The target was the rosid short-chain dehydrogenase TIC 32, chloroplastic-like, possibly just one domain of it.

Target sequence: EVTQGIDGTGFTAIVTGASSGIGAETTRVLALRGVHVIMAVRNVDAGRSVKEAILKELPSAKIDVMELDLSSMASVRKFVLDYQSSALPLNLLM

Starting minibinder: ELEIRVEGNALIVRLSPNRQILFVGDDSEETKREIRENPDNFKELVVETIRAQGYEVSESVVSEIEIGIKELIENQ

Folding the sequences together gives this model.
């Protein structure tokens, strides 16, 4: 039995700290399952490098990289505004 | 109705039967510390991301999110 029914399609994951270590592997696994992954990272260039490496092996993966510093409320609010703007083209709420 | 739950290092928001948002923390000590030291910022991230998807977040849902964040931190 497929316990999820649809493996990750329709799900969005925001992965903090995704540019290295276990965060990068979490991103890979979720993307493999069809989840739209947003890599929320302090270092966008590092995040993009991870995204590029994943896409090399999983060309259909849905990965976006967005800057996030959880110690800064201003960064959190900017993240949400950027997310809202980009989510309109990919938003299934329509 | 929105459902909030915690599984391991993920706070999971079920928006509808087939739509979920996962807030997953890398298990590095730096990321764990950021969440532990900034629970209100993490709450703002969760609440406002849900609102950005077009969903209302009631006071009771905010309380559930707060409990979920506390559980995430306790699981560290």
């Amino acid at each position: 039995e497929v316990t999820q029914g649809i493996d990750g399609t329709g799900f969005t994951a925001i992965v903090t700290g995704a540019s290295s270590g276990i965060g990068a592997e979490t991103t890979r696994v979720l993307a493999l399952r069809g989840v739209h992954v947003i890599m929320a990272v302090r270092n966008v260039d590092a995040g993009r490098s991870v995204k590029e490496a994943i896409l090399k092996e999983l060309p259909s993966a849905k990965i976006d990289v967005m800057e996030l510093d959880l110690s800064s409320m201003a960064s959190v609010r900017k993240f949400v505004l950027d997310y809202q703007s980009s989510a309109l083209p990919l938003n299934l709420l329509m | 109705e929105l459902e909030i739950r915690v599984e391991g290092n993920a706070l999971i928001v079920r928006l509808s039967p087939n739509r979920q948002i996962l807030f997953v923390g890398d298990d590095s000590e730096e990321t764990k510390r950021e969440i532990r030291e900034n629970p209100d910022n993490f709450k703002e991230l969760v609440v406002e991301t849900i609102r950005a998807q077009g969903y209302e977040v009631s006071e009771s849902v905010v309380s559930e999110i707060e409990i979920g964040i506390k559980e995430l931190i306790e699981n560290q």

All structures here were computed, and every effect on binding reflects a prediction model's judgment of the interface rather than a measurement.

## Variant 1

E30K, N38D, E44L and E48Q made predicted binding far weaker than in the starting design, which remained the parent. Salt bridges to target Arg42 and Arg77 disappeared, and none of the new residues held a steady contact. The pose also shifted, so the damage could not be traced to one substitution.

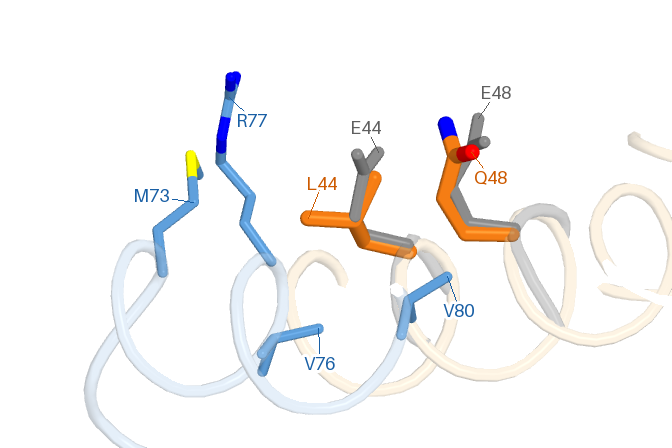
E44L and E48Q near target Met73, Val76, Arg77 and Val80, with old side chains gray, new ones orange and target residues blue. Only one of the repeated predictions is pictured each time, with dashes for its possible hydrogen bonds; the discussion ignores those that don't recur across predictions.

## Variant 2

The R19W, Q20L, I21Y and T31I variant underperformed in silico. In the parent, the binder's third strand paired with a target strand, with binder Leu22 making backbone hydrogen bonds to target Thr12 and Ile14. The new Tyr21 took over those bonds, suggesting that the strand had slipped into a less favorable register.

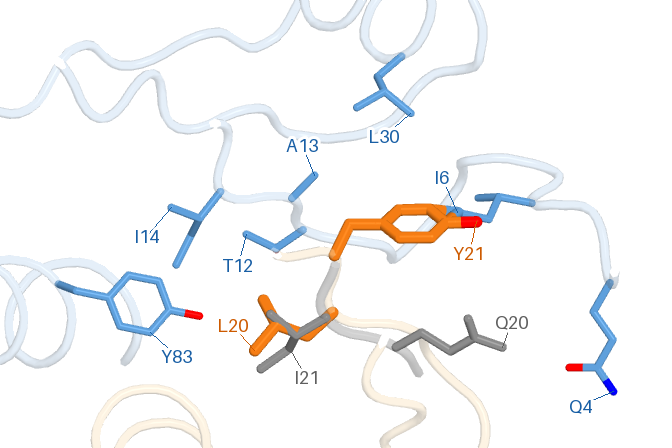
I21Y and Q20L beside target Thr12, Ala13 and Ile14.

## Variant 3

R19T, Q20E, E34I and L45M left predicted binding about the same. Binder Glu20 kept the backbone pairing, and Met45 still lay against target Phe79. Binder Ile34 gave up a salt bridge to target Arg42 but packed against Leu70 and Ser71, perhaps an even trade.

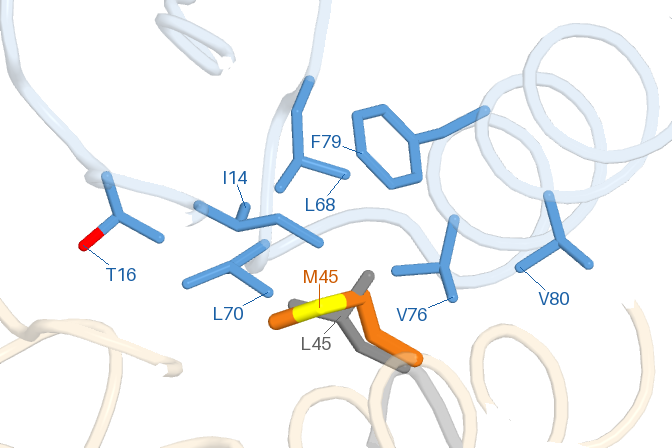
L45M among target Leu70, Val76 and Phe79.

## Variant 4

L45A alone gave a poorer predicted binder. Leu45, on the binder's second helix, had rested against target Val76 and Phe79, whereas alanine hardly reached the surface. This hydrophobic patch probably needed more than a methyl group to cover it.

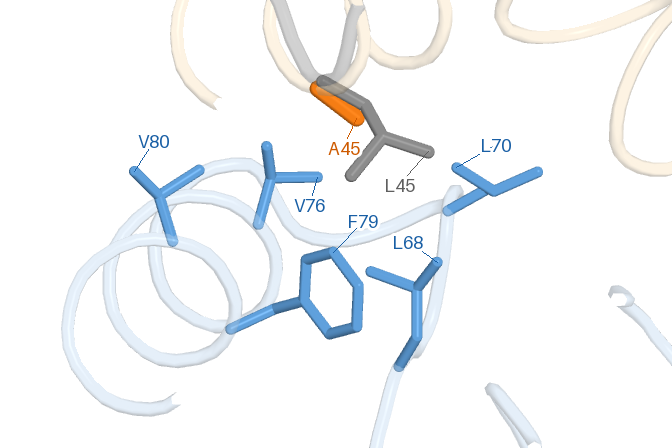
L45A facing target Val76, Phe79 and Val80.

## Variant 5

G54I was inferior by the score. Neither residue made a lasting target contact from this binder loop, so the contacts offered no clear explanation. Glycine may have allowed a backbone shape that isoleucine adopts poorly.

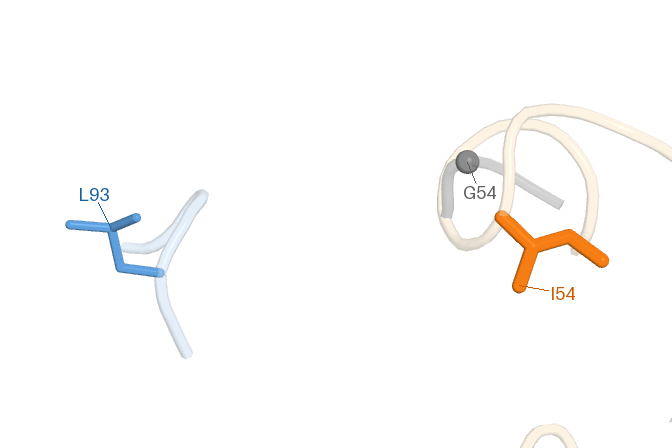
G54I shown with target Leu93.

## Variant 6

Together, Q20A, L22I, L45V and E48Y were expected to reduce affinity sharply. The substituted positions kept their partners, but binder Asn41 and Glu44 lost their packing with target Met73, and binder Asp26 lost its backbone bond to target Thr16. The combination may have changed how the binder sat.

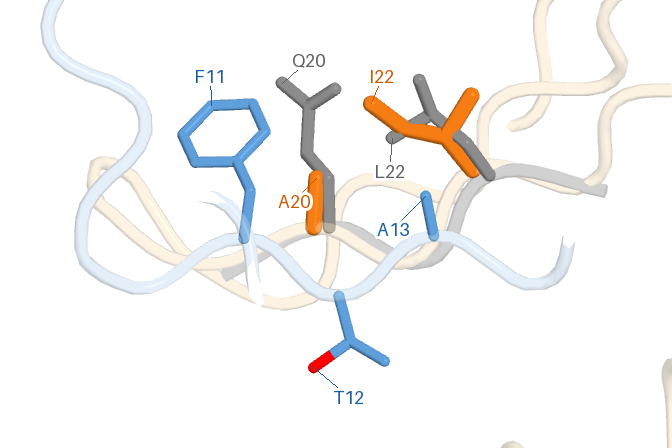
L22I and Q20A along target Phe11, Thr12 and Ala13.

## Variant 7

Q20H outperformed the parent in silico and was carried forward. Histidine kept glutamine's packing against target Phe11 and its backbone bond to Thr12, and added a backbone bond to Gly10. Farther along, binder Asp26 gained a hydrogen bond to target Ser20 and contact with Ile22. Longer strand pairing plausibly explained the gain, with the side chain helping indirectly.

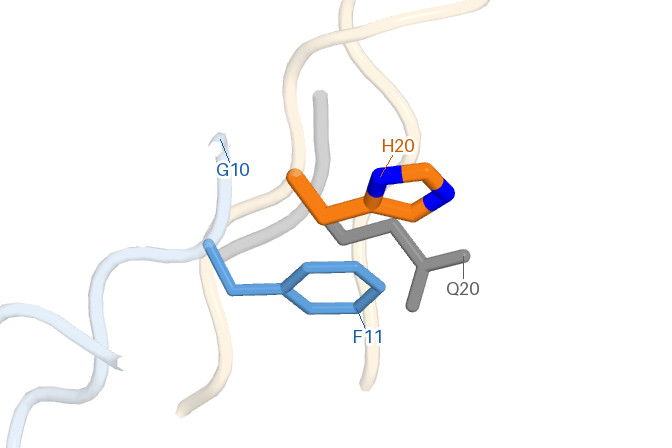
Q20H beside target Gly10 and Phe11.

## Variant 8

On the new His20 parent, L22M made little difference to predicted binding. Like leucine, methionine contacted target Phe11 and Ala13 and preserved the backbone bonds, so the two hydrophobic side chains seemed interchangeable.

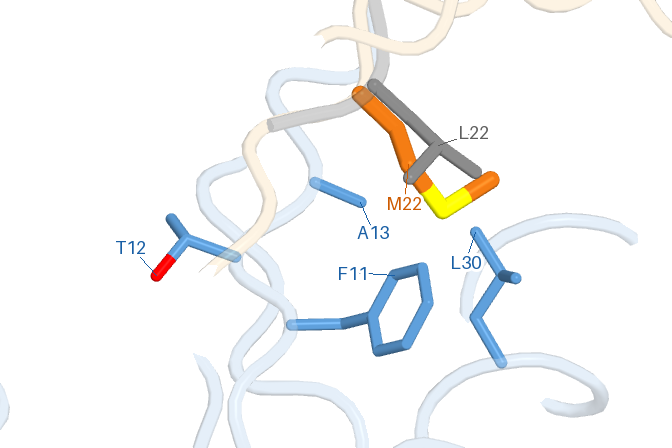
L22M near target Phe11, Ala13 and Leu30.

## Variant 9

The combination of L22A, E34R, I35T and E44Y was level with the parent by the score. Binder Ala22 lost contact with target Phe11 but kept the strand pairing. Binder Arg34 formed a salt bridge with target Asp69, possibly offsetting repulsion from nearby Arg42. Binder Tyr44 replaced the salt bridge to target Arg77 with packing.

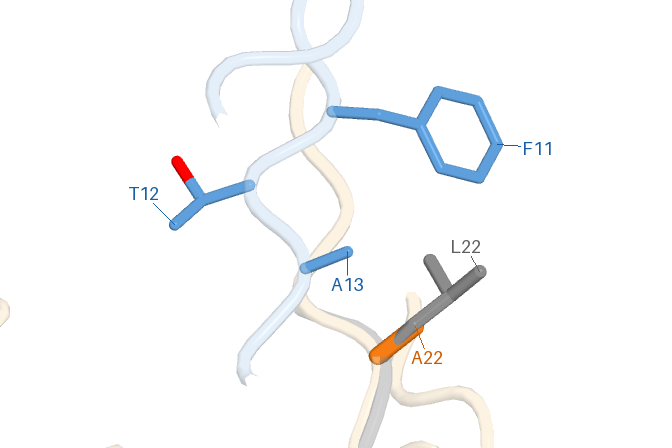
L22A next to target Phe11, Thr12 and Ala13.

## Variant 10

With F42Y, Q53D, K70D and I73V, expected affinity was essentially unchanged. Binder Tyr42 still touched target Leu70, and binder Asp53 preserved the hydrogen bond to target Tyr83. Positions 70 and 73, on the binder's third helix, had no consistent target contact before or after.

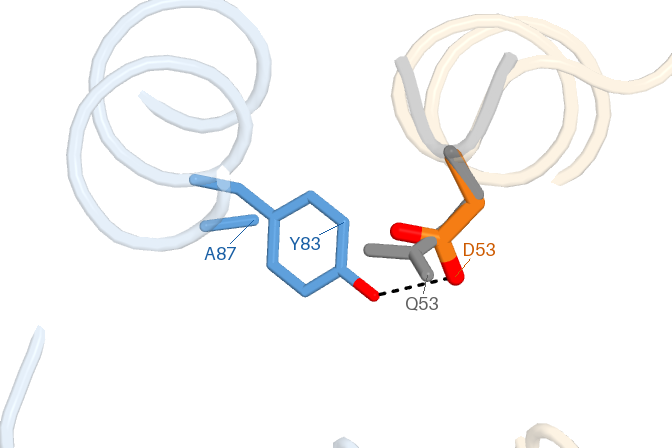
Q53D with target Tyr83 and Ala87.

## Variant 11

D26T, E34Y, T49V and A52M produced a much poorer predicted binder. Binder Asp26 had hydrogen-bonded to target Thr16 and Ser20 while nestling against Gly17, Ile22 and Gly23, but threonine only grazed that region. Binder Gln53 also let go of target Tyr83. Either loss could have contributed.

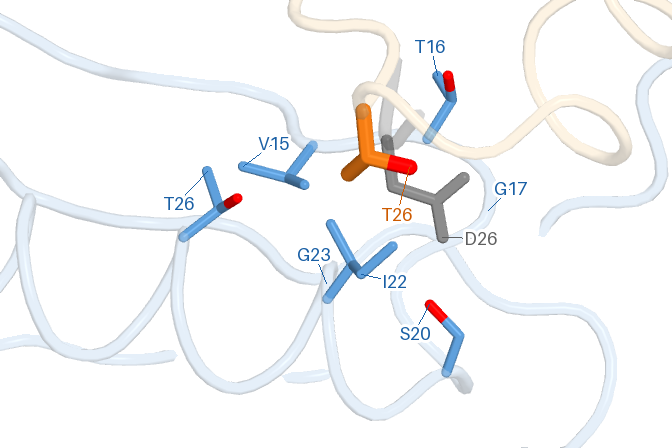
D26T near target Thr16, Gly17, Ser20 and Gly23.

## Variant 12

Predicted binding was far weaker with H20W, F23L, E34Y and N38H. Binder Trp20 still met target Phe11 but lacked histidine's backbone bonds to Gly10 and Thr12, so its bulk may have loosened that end of the strand. Binder positions 34 and 38 also lost contact with target Leu70, leaving the cause uncertain.

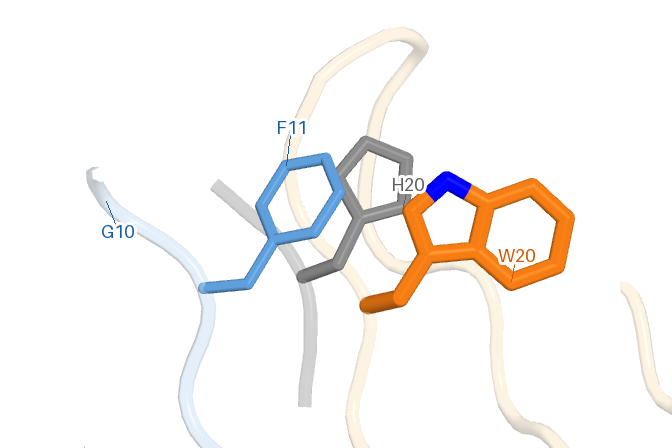
H20W beside target Gly10 and Phe11.

## Variant 13

The D26G, I35V, N41Y and E48D variant was far inferior by the score. Binder Gly26 retained only a backbone hydrogen bond to target Thr16. Binder Tyr41 lost asparagine's hydrogen bond to the backbone of target Leu70, and binder Asn38 came off the same loop. Both polar anchors may have mattered.

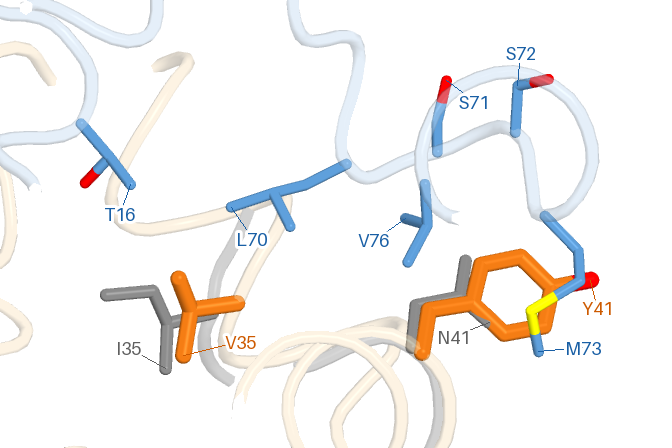
N41Y and I35V around target Leu70, Ser71, Ser72 and Met73.

## Variant 14

R19T, V24W, D26I and E44N together underperformed badly in silico. The binder took a different pose, with its Trp24 pairing with target Thr12 instead of Ile14 and Thr16, and its Ile26 finding no stable partner. Such a rearrangement obscured the individual effects.

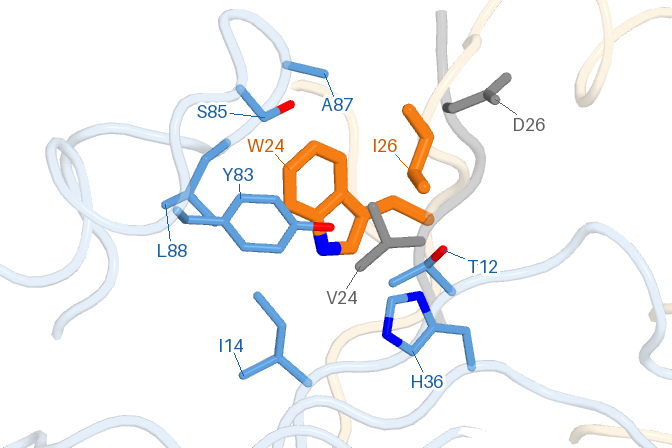
V24W and D26I with target Thr12, Ile14 and Tyr83, the old binder overlaid on the new pose.

## Variant 15

E34K alone was expected to reduce affinity greatly. The pose changed, and binder Lys34 bonded to target Asp7 and Thr9, whereas glutamate had paired with Arg42. Charge reversal was not a sufficient explanation, since arginine had been tolerated here in variant 9, albeit alongside other substitutions.

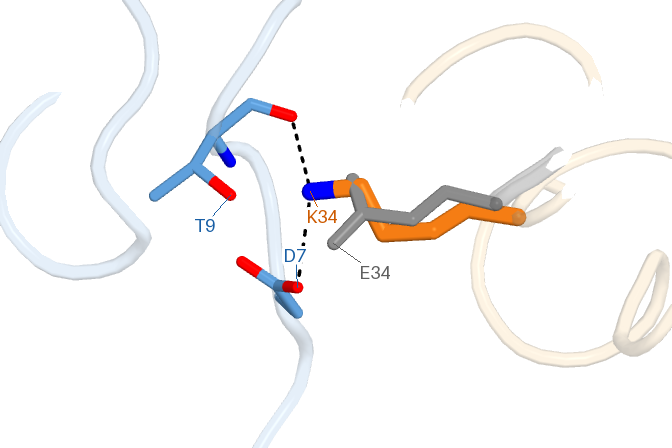
E34K with target Asp7 and Thr9, the old binder overlaid on the new pose.

## Variant 16

D27Y, F42Y, L45F and E48R weakened predicted binding. Binder Phe45 reached more of the hydrophobic patch than leucine had, but binder Glu44 lost its contact with target Val76 and its salt bridge to Arg77. The ring may have crowded the helix, or the new Arg48 may have disturbed the local charge pairing.

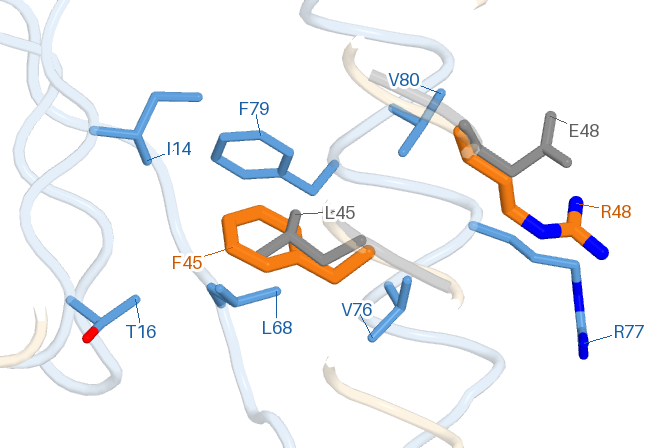
L45F and E48R facing target Val76, Arg77, Phe79 and Val80.

## Variant 17

I21L, F42Y, T49I and Q53E gave a better predicted binder, and all were kept. Binder Ile49 retained threonine's contacts with target Ile14 and Tyr83 and added Phe79 and Val80. Binder Glu53 still hydrogen-bonded to target Tyr83, while contacts at binder positions 21 and 42 changed little. Binder Arg19 also gained hydrogen bonds to target Gly10 and Thr12. Replacing a polar side chain in hydrophobic surroundings was a plausible benefit, but no variant isolated it.

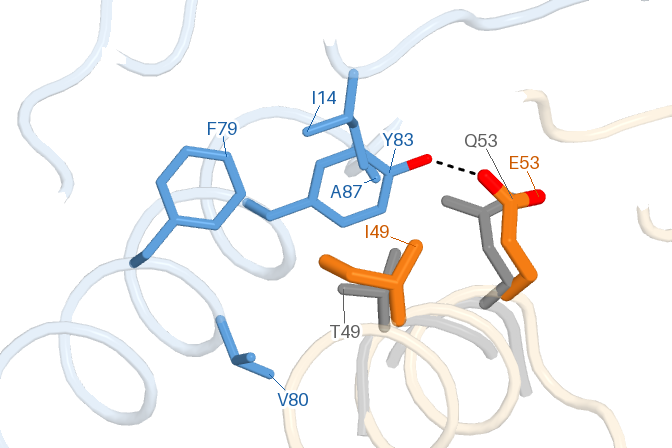
T49I and Q53E with target Ile14, Phe79, Val80 and Tyr83.

## The final design and its lessons

The best design carried Q20H, I21L, F42Y, T49I and Q53E, and its predicted binding was far stronger than that of the start, with a confidently modelled interface.

Final sequence: ELEIRVEGNALIVRLSPNRHLLFVGDDSEETKREIRENPDNYKELVVEIIRAEGYEVSESVVSEIEIGIKELIENQ

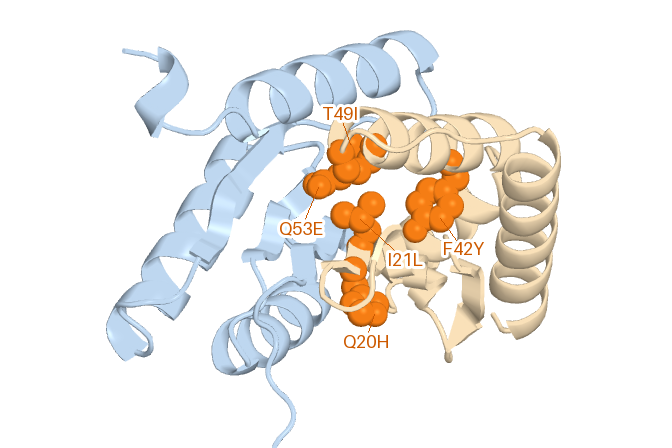
The final complex, with the target pale blue, the binder pale orange and side chains that differ from the start as orange spheres.

The predictions favored a binder strand paired in register with target Gly10 through Thr16, using the backbones of binder His20, Leu22, Val24 and Asp26. Histidine at 20 was the only improvement shown in isolation, while position 22 accepted methionine or alanine. Small polar side chains appeared to suit binder positions 26 and 41, where aspartate and asparagine hydrogen-bonded to target Ser20 and Leu70, respectively.

On the binder's second helix, the predictions favored medium-sized hydrophobic residues, leucine or methionine at 45 and isoleucine at 49, over target Ile14, Val76, Phe79 and Val80. Binder position 53 could hydrogen-bond to target Tyr83 as glutamine, aspartate or glutamate.

The clearest substitutions to avoid were L45A, G54I and E34K, each of which lowered predicted affinity alone. Every variant replacing binder Asp26 or Glu48, or putting tryptophan in the pairing strand, also underperformed in silico, though always with other substitutions present. Extra side-chain contacts did not rescue predicted binding when the strand pairing was disrupted.